# Fitting a minibinder to an arginine-rich surface

The target is a bacterial SCP orthologue domain-containing protein from Actinomycetota. The site spans a helix, several strands and their loops, and it mixes arginines with acidic residues and small nonpolar patches. The chemical problem is to cover those patches while accommodating charges that are costly to strip of water.

Target: MPARRRTDPEAGREALARWKADPASSGRTTTATAVRATLEELAERAPGHSVEVRVAPHGVVQCVEGPRHTRGTPPNVVETDAATWLSLAIGDLSWDDAVSAGRVRASGSRADLSALLPIVPASSLSSTL

Starting binder: SNYEYDEEDIQRDMEELLKGERKEAKENGFSEEEFRKIFKLDEKGKVTYDSFEKGWFKMFALILEVRKKNNQ

Backbone model:
Amino acid sequence: MPARRRTDPEAGREALARWKADPASSGRTTTATAVRATLEELAERAPGHSVEVRVAPHGVVQCVEGPRHTRGTPPNVVETDAATWLSLAIGDLSWDDAVSAGRVRASGSRADLSALLPIVPASSLSSTL
Amino acid sequence: SNYEYDEEDIQRDMEELLKGERKEAKENGFSEEEFRKIFKLDEKGKVTYDSFEKGWFKMFALILEVRKKNNQ
């Protein structure tokens, strides 16, 4: 299988750790690196074309095996902002809470990422400063 | 690090995403004029970070409304 990652996994993990330590002080380059790395990891772990995950403004991936729609816009879409996505990715925010609070827009019967989250649990990130 | 994103990388990626969103908007019946207003594109067709972020969410919400109507 050809490599599909555009972001160095170590750089992504470091950016994610920096973001988690102080989200408010993280600049857009740190945030972009963390978002892209976690989206790429999701697509690698759950490859497919049945769900599109959009995290503005940094990226979009397709993931999850299953029936693929070849006509028009994908029927299963998850959209969220970067801070919400990264909170989900590290497990600090549950999928159900994010949906209930309106922080995630999920459209389509397969647009539920709860079984795939977290991507990089917070416990797996370095706590050293 | 050679793999960290910088401001130029972000701009380039936003421009690529904008191309896809323009196509999606057209397929759902939005004019180029409406698209440019939503993303607040300048005269060269460029977008700022802030206007891309706001436009992206707005455009998606409008497309979902069109999809709902087309599923009758």
């Amino acid at each position: 299988m050809p490599a599909r990652r555009r972001t160095d996994p170590e750089a992504g993990r470091e950016a994610l750790a920096r973001w988690k330590a102080d989200p408010a002080s993280s600049g857009r380059t740190t945030t972009a690196t963390a978002v892209r790395a976690t989206l790429e990891e999701l697509a690698e772990r759950a490859p497919g074309h049945s769900v599109e995950v959009r995290v503005a403004p940094h990226g979009v991936v397709q993931c999850v095996e299953g029936p693929r729609h070849t006509r028009g816009t994908p029927p299963n879409v998850v959209e969220t902002d970067a801070a919400t996505w990264l909170s989900l990715a590290i497990g600090d925010l549950s999928w159900d809470d994010a949906v209930s609070a309106g922080r995630v827009r999920a459209s389509g019967s397969r647009a539920d990422l709860s079984a795939l989250l977290p991507i990089v649990p917070a416990s797996s990130l370095s706590s050293t400063l | 690090s050679n793999y960290e994103y910088d401001e130029e990388d972000i701009q380039r990626d936003m421009e690529e995403l904008l191309k896809g969103e323009r196509k999606e908007a057209k397929e759902n019946g939005f004019s180029e004029e409406e698209f440019r207003k939503i993303f607040k594109l300048d005269e060269k067709g460029k977008v700022t970070y802030d206007s891309f972020e706001k436009g992206w969410f707005k455009m998606f919400a409008l497309i979902l409304e069109v999809r709902k109507k087309n599923n009758q």

All structures and binding changes here come from a prediction model, and none is measured at the bench. Each variant is compared with the parent sequence, the best design so far, and its substitution is carried forward only if it improves on that parent.

## Variant 1: L64->M

As a result of L64->M, predicted affinity is neither gained nor lost. In binder helix 3, leucine and methionine both just graze target S107, so the swap changes little locally. Binder L17 picks up packing against target V60, with no net benefit.

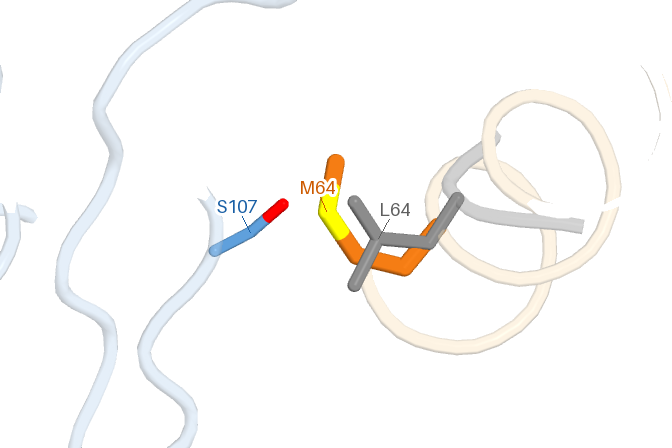
L64->M near target S107, with the old side chain in gray, the new one in orange and target residues in blue. Throughout, dashed lines are the polar contacts of just the one model drawn; only those that persist from model to model count as bonds in the text.

## Variant 2: E21->D

Engineered into the parent sequence, E21->D preserves modelled binding. The helix 1 glutamate forms a salt bridge with target R54, which the shorter aspartate hardly reaches. Binder E24 takes up a bridge to R54, probably compensating.

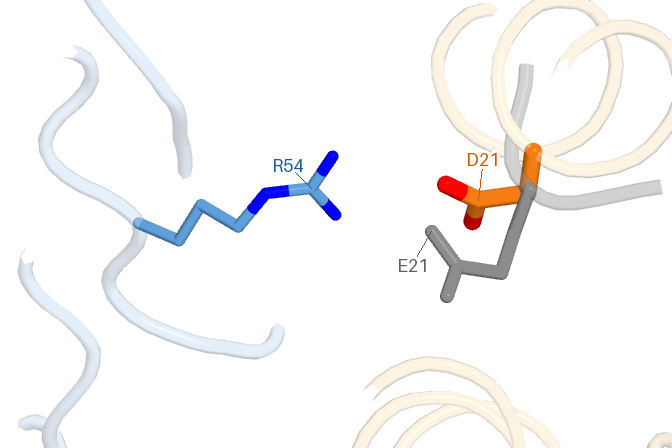
E21->D beside target R54.

## Variant 3: E7->K

Our model suggests that E7->K does not affect recognition of the target. The helix 1 glutamate packs against target R28 and pairs with its charge, whereas lysine finds no lasting partner. The binder shifts, losing contacts that include its E21 bridge to target R54, while its L17 settles against target R54, A56 and P57. That new packing may offset the losses.

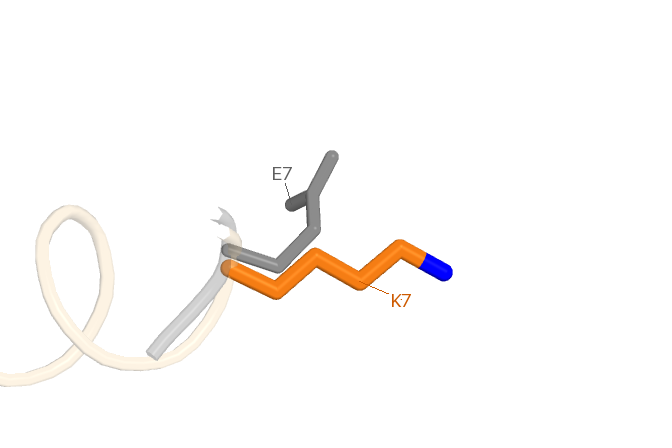
E7->K, with the old binder laid onto the new pose and no target residue near enough to draw.

## Variant 4: F60->Y

With F60->Y, predicted affinity is lost. The helix 3 phenylalanine rests on target R54, V77 and E79, but the tyrosine variant cannot be placed reliably. The added hydroxyl may be hard to fit or solvate here, though no dependable contacts are available to test that idea.

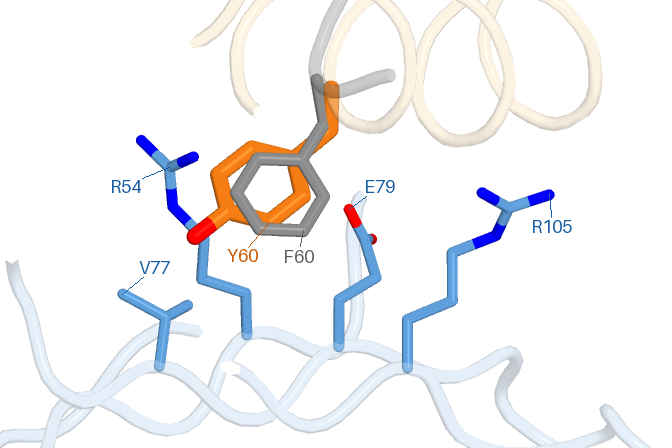
F60->Y with target R54, V77, E79 and R105.

## Variant 5: D13->Q

Introduced into the parent sequence, D13->Q loosens computed binding. The helix 1 aspartate lies against target R36 and forms a salt bridge with it. Glutamine is polar but neutral, and the model no longer settles on a trustworthy arrangement, suggesting that the charge helps position the binder.

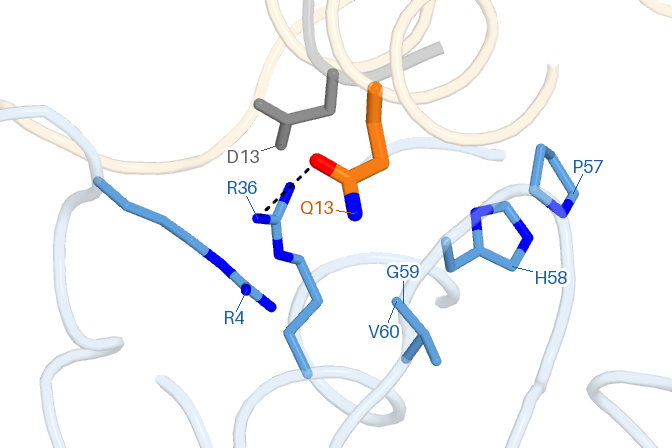
D13->Q with target R4, R36, P57, H58, G59 and V60.

## Variant 6: S1->Y

The model suggests that S1->Y leaves recognition about the same. At the binder's N-terminus, serine only brushes target A11, while tyrosine packs against target loop residues T7 and D8. Contact between two potentially mobile segments may be worth little.

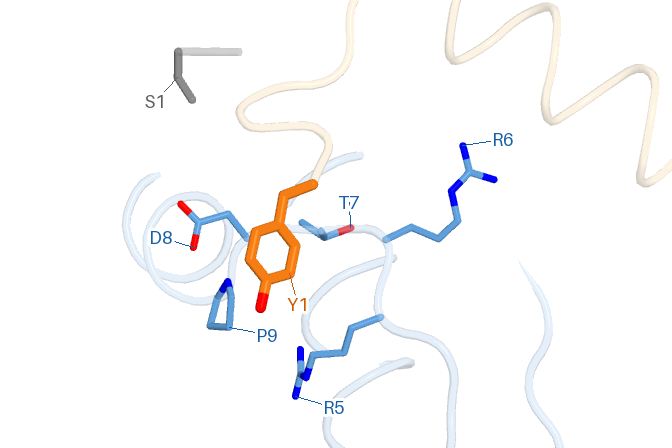
S1->Y near target R5, R6, T7, D8 and P9, with the old binder laid onto the new pose.

## Variant 7: E7->I

As a result of E7->I, predicted affinity falls. The parent's glutamate pairs with target R28, while the isoleucine variant has no well-defined binding mode. Lysine also gives up that bridge and is tolerated, so lost charge pairing is an incomplete explanation. A β-branched, hydrophobic side chain may suit this polar part of the helix poorly.

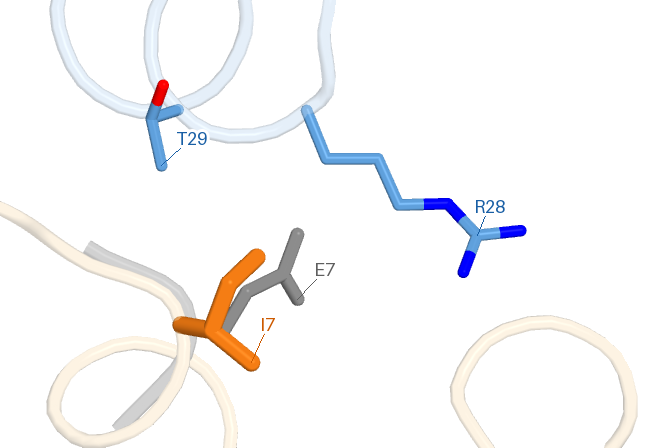
E7->I beside target R28 and T29.

## Variant 8: D13->A

Built into the parent sequence, D13->A weakens modelled binding. Alanine cannot form the salt bridge to target R36, and the binder's placement again becomes uncertain. A small and a larger neutral replacement both do worse, which points to the carboxylate as the useful feature in this parent.

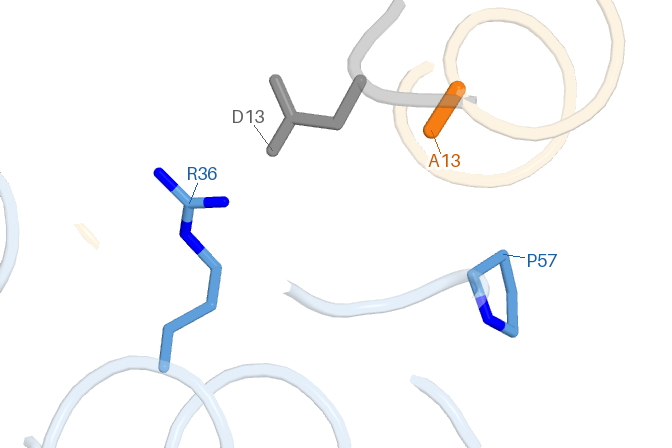
D13->A with target R36 and P57.

## Variant 9: A61->W

Our model suggests that A61->W has little effect on recognition. The helix 3 alanine scarcely meets target R105. Tryptophan packs against both R105 and target E79 and hydrogen-bonds to the latter, while binder W56 gains contact with target P57. The contacts do not explain why these additions bring no gain.

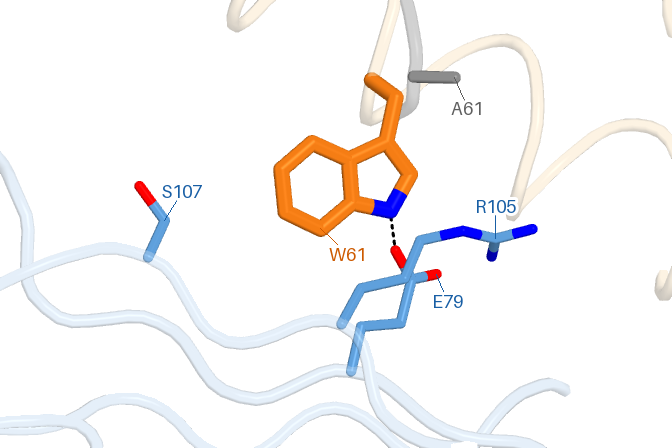
A61->W with target E79, R105 and S107.

## Variant 10: R67->E

With R67->E, a great deal of predicted affinity is gained. The arginine in helix 3 only skims target T73, P74 and V77. Glutamate instead packs against target R105 and forms a salt bridge, so the likely benefit is a complementary charge on an arginine-rich face.

The binder also repositions. Its D9 pairs with target R5 and its M14 packs on target P57, while its E21 moves close to the like-charged target E79. Packing is lost between binder Y5, W56 and F57 and target T33, R54 and A56, respectively. The gain may therefore reflect the whole rearrangement. R67->E enters the parent sequence.

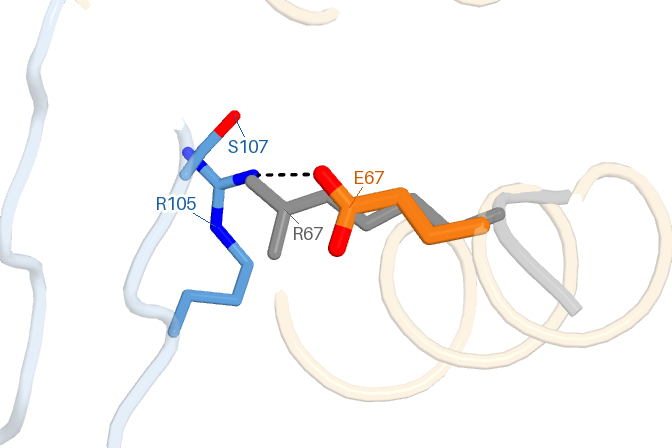
R67->E with target R105 and S107, the old binder laid onto the new pose.

## Variant 11: E21->L

Engineered into the new parent sequence, E21->L greatly loosens predicted binding. Leucine removes the close approach to target E79, but it also gives up the salt bridge to target R54 and makes no stable contact of its own. The binder shifts, and despite some new packing, its E24 loses a bridge to target R105 and its W56 leaves E79. Aspartate, tolerated in the earlier parent, at least retains the negative charge that this region seems to favor.

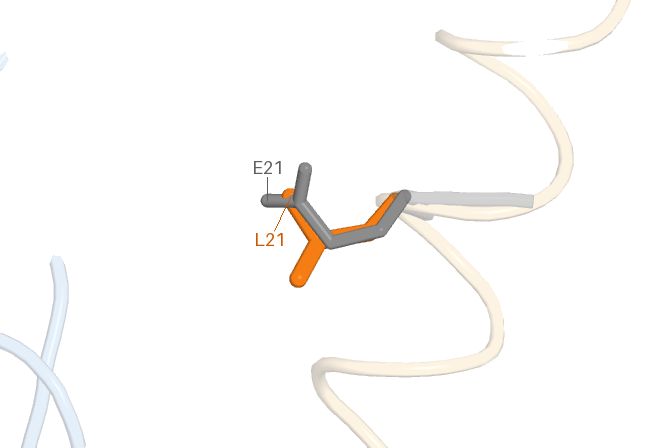
E21->L, with the old binder laid onto the new pose and no target residue within drawing range.

## Variant 12: Y49->V

The model suggests that Y49->V does not alter recognition appreciably. The helix 3 tyrosine lies across target R28, P57 and H58, while valine reaches only R28. Neighbors may make up the difference, as binder D50 gains a salt bridge to R28 and binder E53 packs on P57.

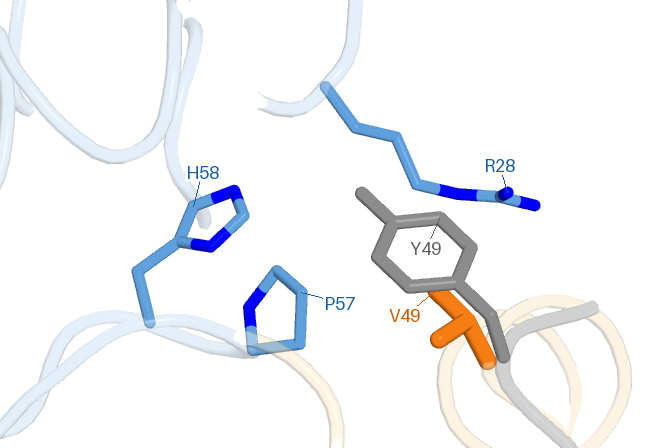
Y49->V with target R28, P57 and H58.

## Variant 13: E7->A

As a result of E7->A, computed affinity holds about level. Alanine gives up the packing and salt bridge with target R28. Nearby contacts are traded: binder Y5 gains a backbone hydrogen bond to target T29 and binder D13 pairs with target R6, while binder D9 and I10 lose target R5 and T29, respectively. As with lysine, the R28 bridge appears dispensable.

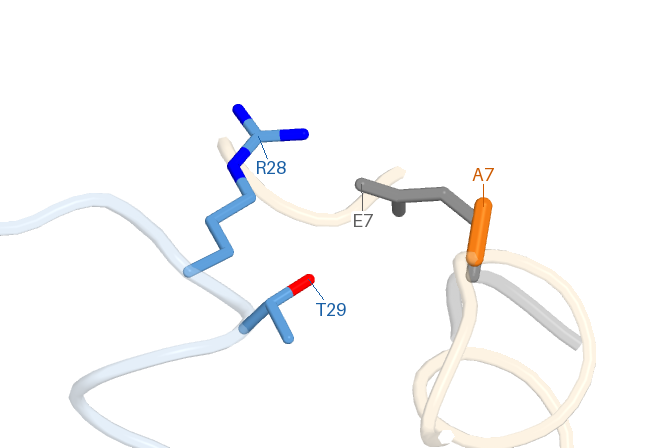
E7->A beside target R28 and T29.

## Variant 14: L64->D

Placed in the parent sequence, L64->D sharply weakens modelled binding. In the current pose, leucine packs against target G102 and R105. Aspartate makes only glancing contact with R105, despite their opposite charges. Binder D9, M14 and E21 also lose their contacts with target R5, P57 and R54, respectively. Together with the earlier tolerance of methionine, this suggests that the position needs nonpolar bulk.

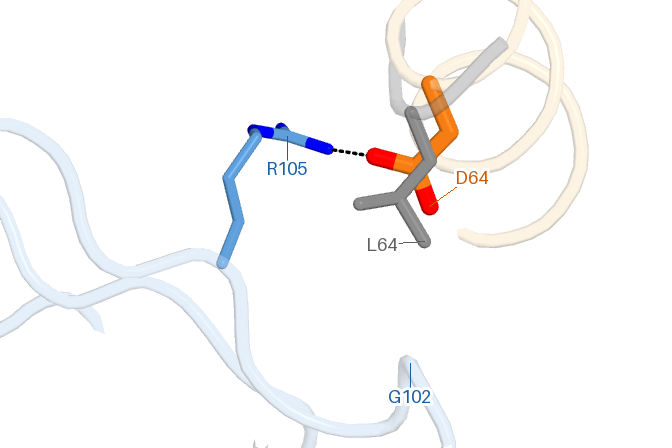
L64->D with target G102 and R105.

## Variant 15: N2->P

Our model suggests that N2->P enhances recognition of the target. In the binder's N-terminal loop, asparagine grazes target R5, and proline grazes target R5 and D8. Such light contacts do not account for the gain, though proline may help by restricting the backbone. N2->P joins R67->E in the parent sequence.

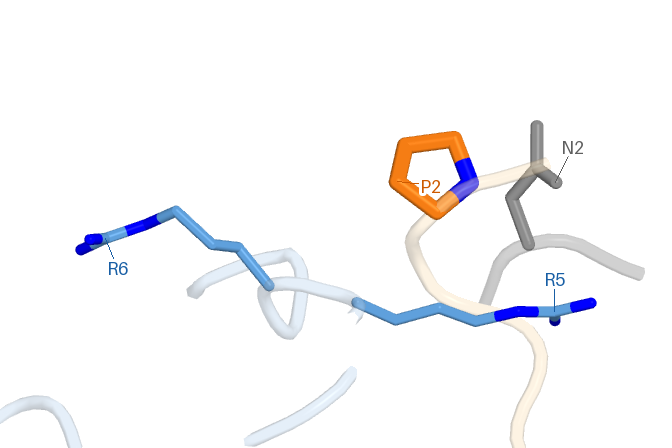
N2->P near target R5 and R6.

## Variant 16: F60->M

With F60->M, much predicted affinity is lost. Phenylalanine now covers target E79, R103, V104 and R105, but methionine keeps only E79 and R105. Binder W56 gains packing on target R54 while losing its hydrogen bond to E79 and its packing on target T80 and D81. Since tyrosine also does worse in the starting design, a flat, rigid, wholly nonpolar ring seems to fit best.

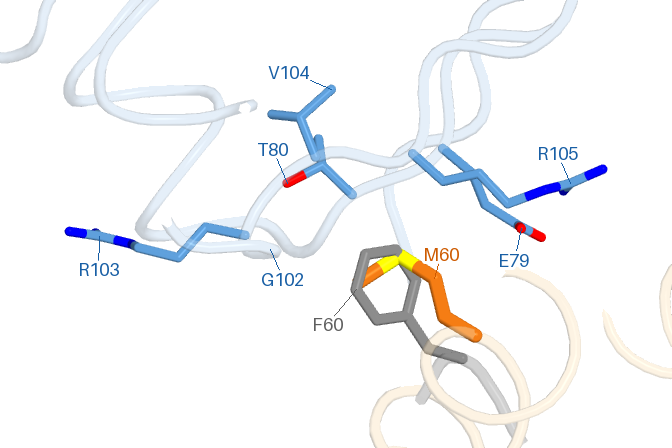
F60->M with target E79, T80, G102, R103, V104 and R105.

## Variant 17: E24->D

Engineered into the parent sequence, E24->D greatly loosens computed binding. The helix 1 glutamate bridges both target R54 and R105, although it sits near target E79. Aspartate, one methylene shorter, holds neither arginine. The binder shifts, and new contacts from its E4 to target R18 and T30 accompany lost packing on target A32 and P57. The charge is unchanged, so reach is probably what matters.

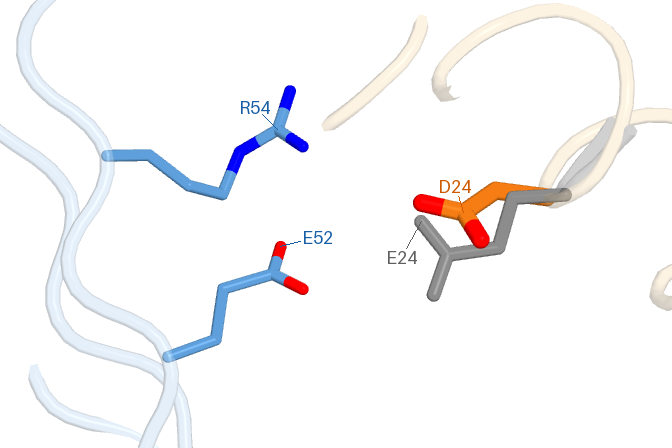
E24->D with target E52 and R54, the old binder laid onto the new pose.

## Variant 18: Y5->A

The model suggests that Y5->A improves recognition of the target. Tyrosine in the binder's N-terminal loop packs against target A32 and R36. Alanine keeps the A32 contact, gives up R36 and forms a backbone hydrogen bond to target T33. Removing the ring may let the main chain sit more favorably against the target helix. Y5->A is carried forward.

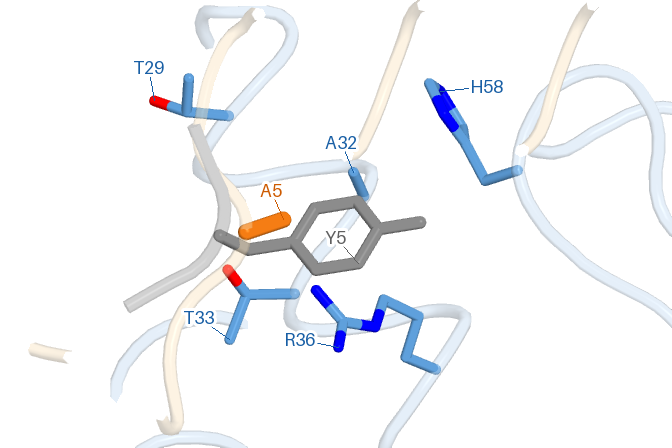
Y5->A with target T29, A32, T33, R36 and H58.

## The resulting design

The best design carries N2->P/Y5->A/R67->E. It is predicted to bind far better than the starting binder, and its interface is modelled with confidence.

Final binder: SPYEADEEDIQRDMEELLKGERKEAKENGFSEEEFRKIFKLDEKGKVTYDSFEKGWFKMFALILEVEKKNNQ

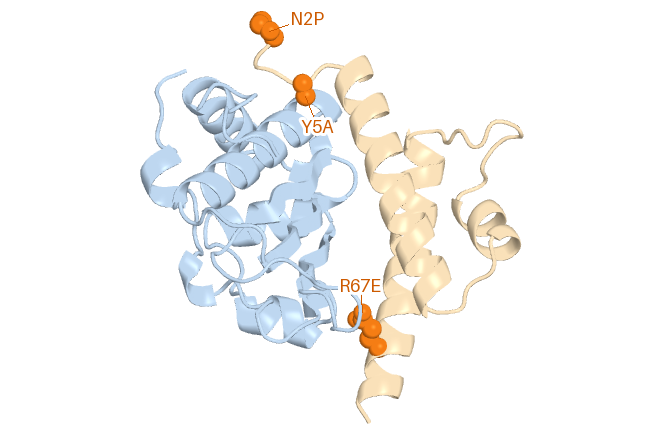
The final complex, with the target in pale blue, the binder in pale orange and side chains that differ from the start as orange spheres.

## What this target wants from a binder

The predictions favor a nonpolar core flanked by acidic side chains. On binder helix 3, F60 covers target E79 and R103 through R105, and L64 supplies nonpolar bulk against target G102 and R105. Binder W56 packs on target A56 and E79 through D81, while I10, M14, L17 and F52 cover the patch running from target R28 to the P57 loop. Those five binder positions are untested by substitution.

Around this core, the model favors glutamates that reach the target's arginines: binder E21 for R54, and E24 and E67 for R105. Binder D13 prefers its charge in the starting design, although binder D9 is the partner of target R36 in the final one. In the binder's N-terminal loop, proline is favored at position 2 and alanine at position 5. Binder E7 and Y49 contact the target but tolerate some replacements.

The predictions argue against tyrosine or methionine at binder position 60, aspartate at 24 or 64, leucine at 21, isoleucine at 7 and a return to arginine at 67. Extra aromatic bulk at positions 1 and 61 adds contacts without adding predicted affinity.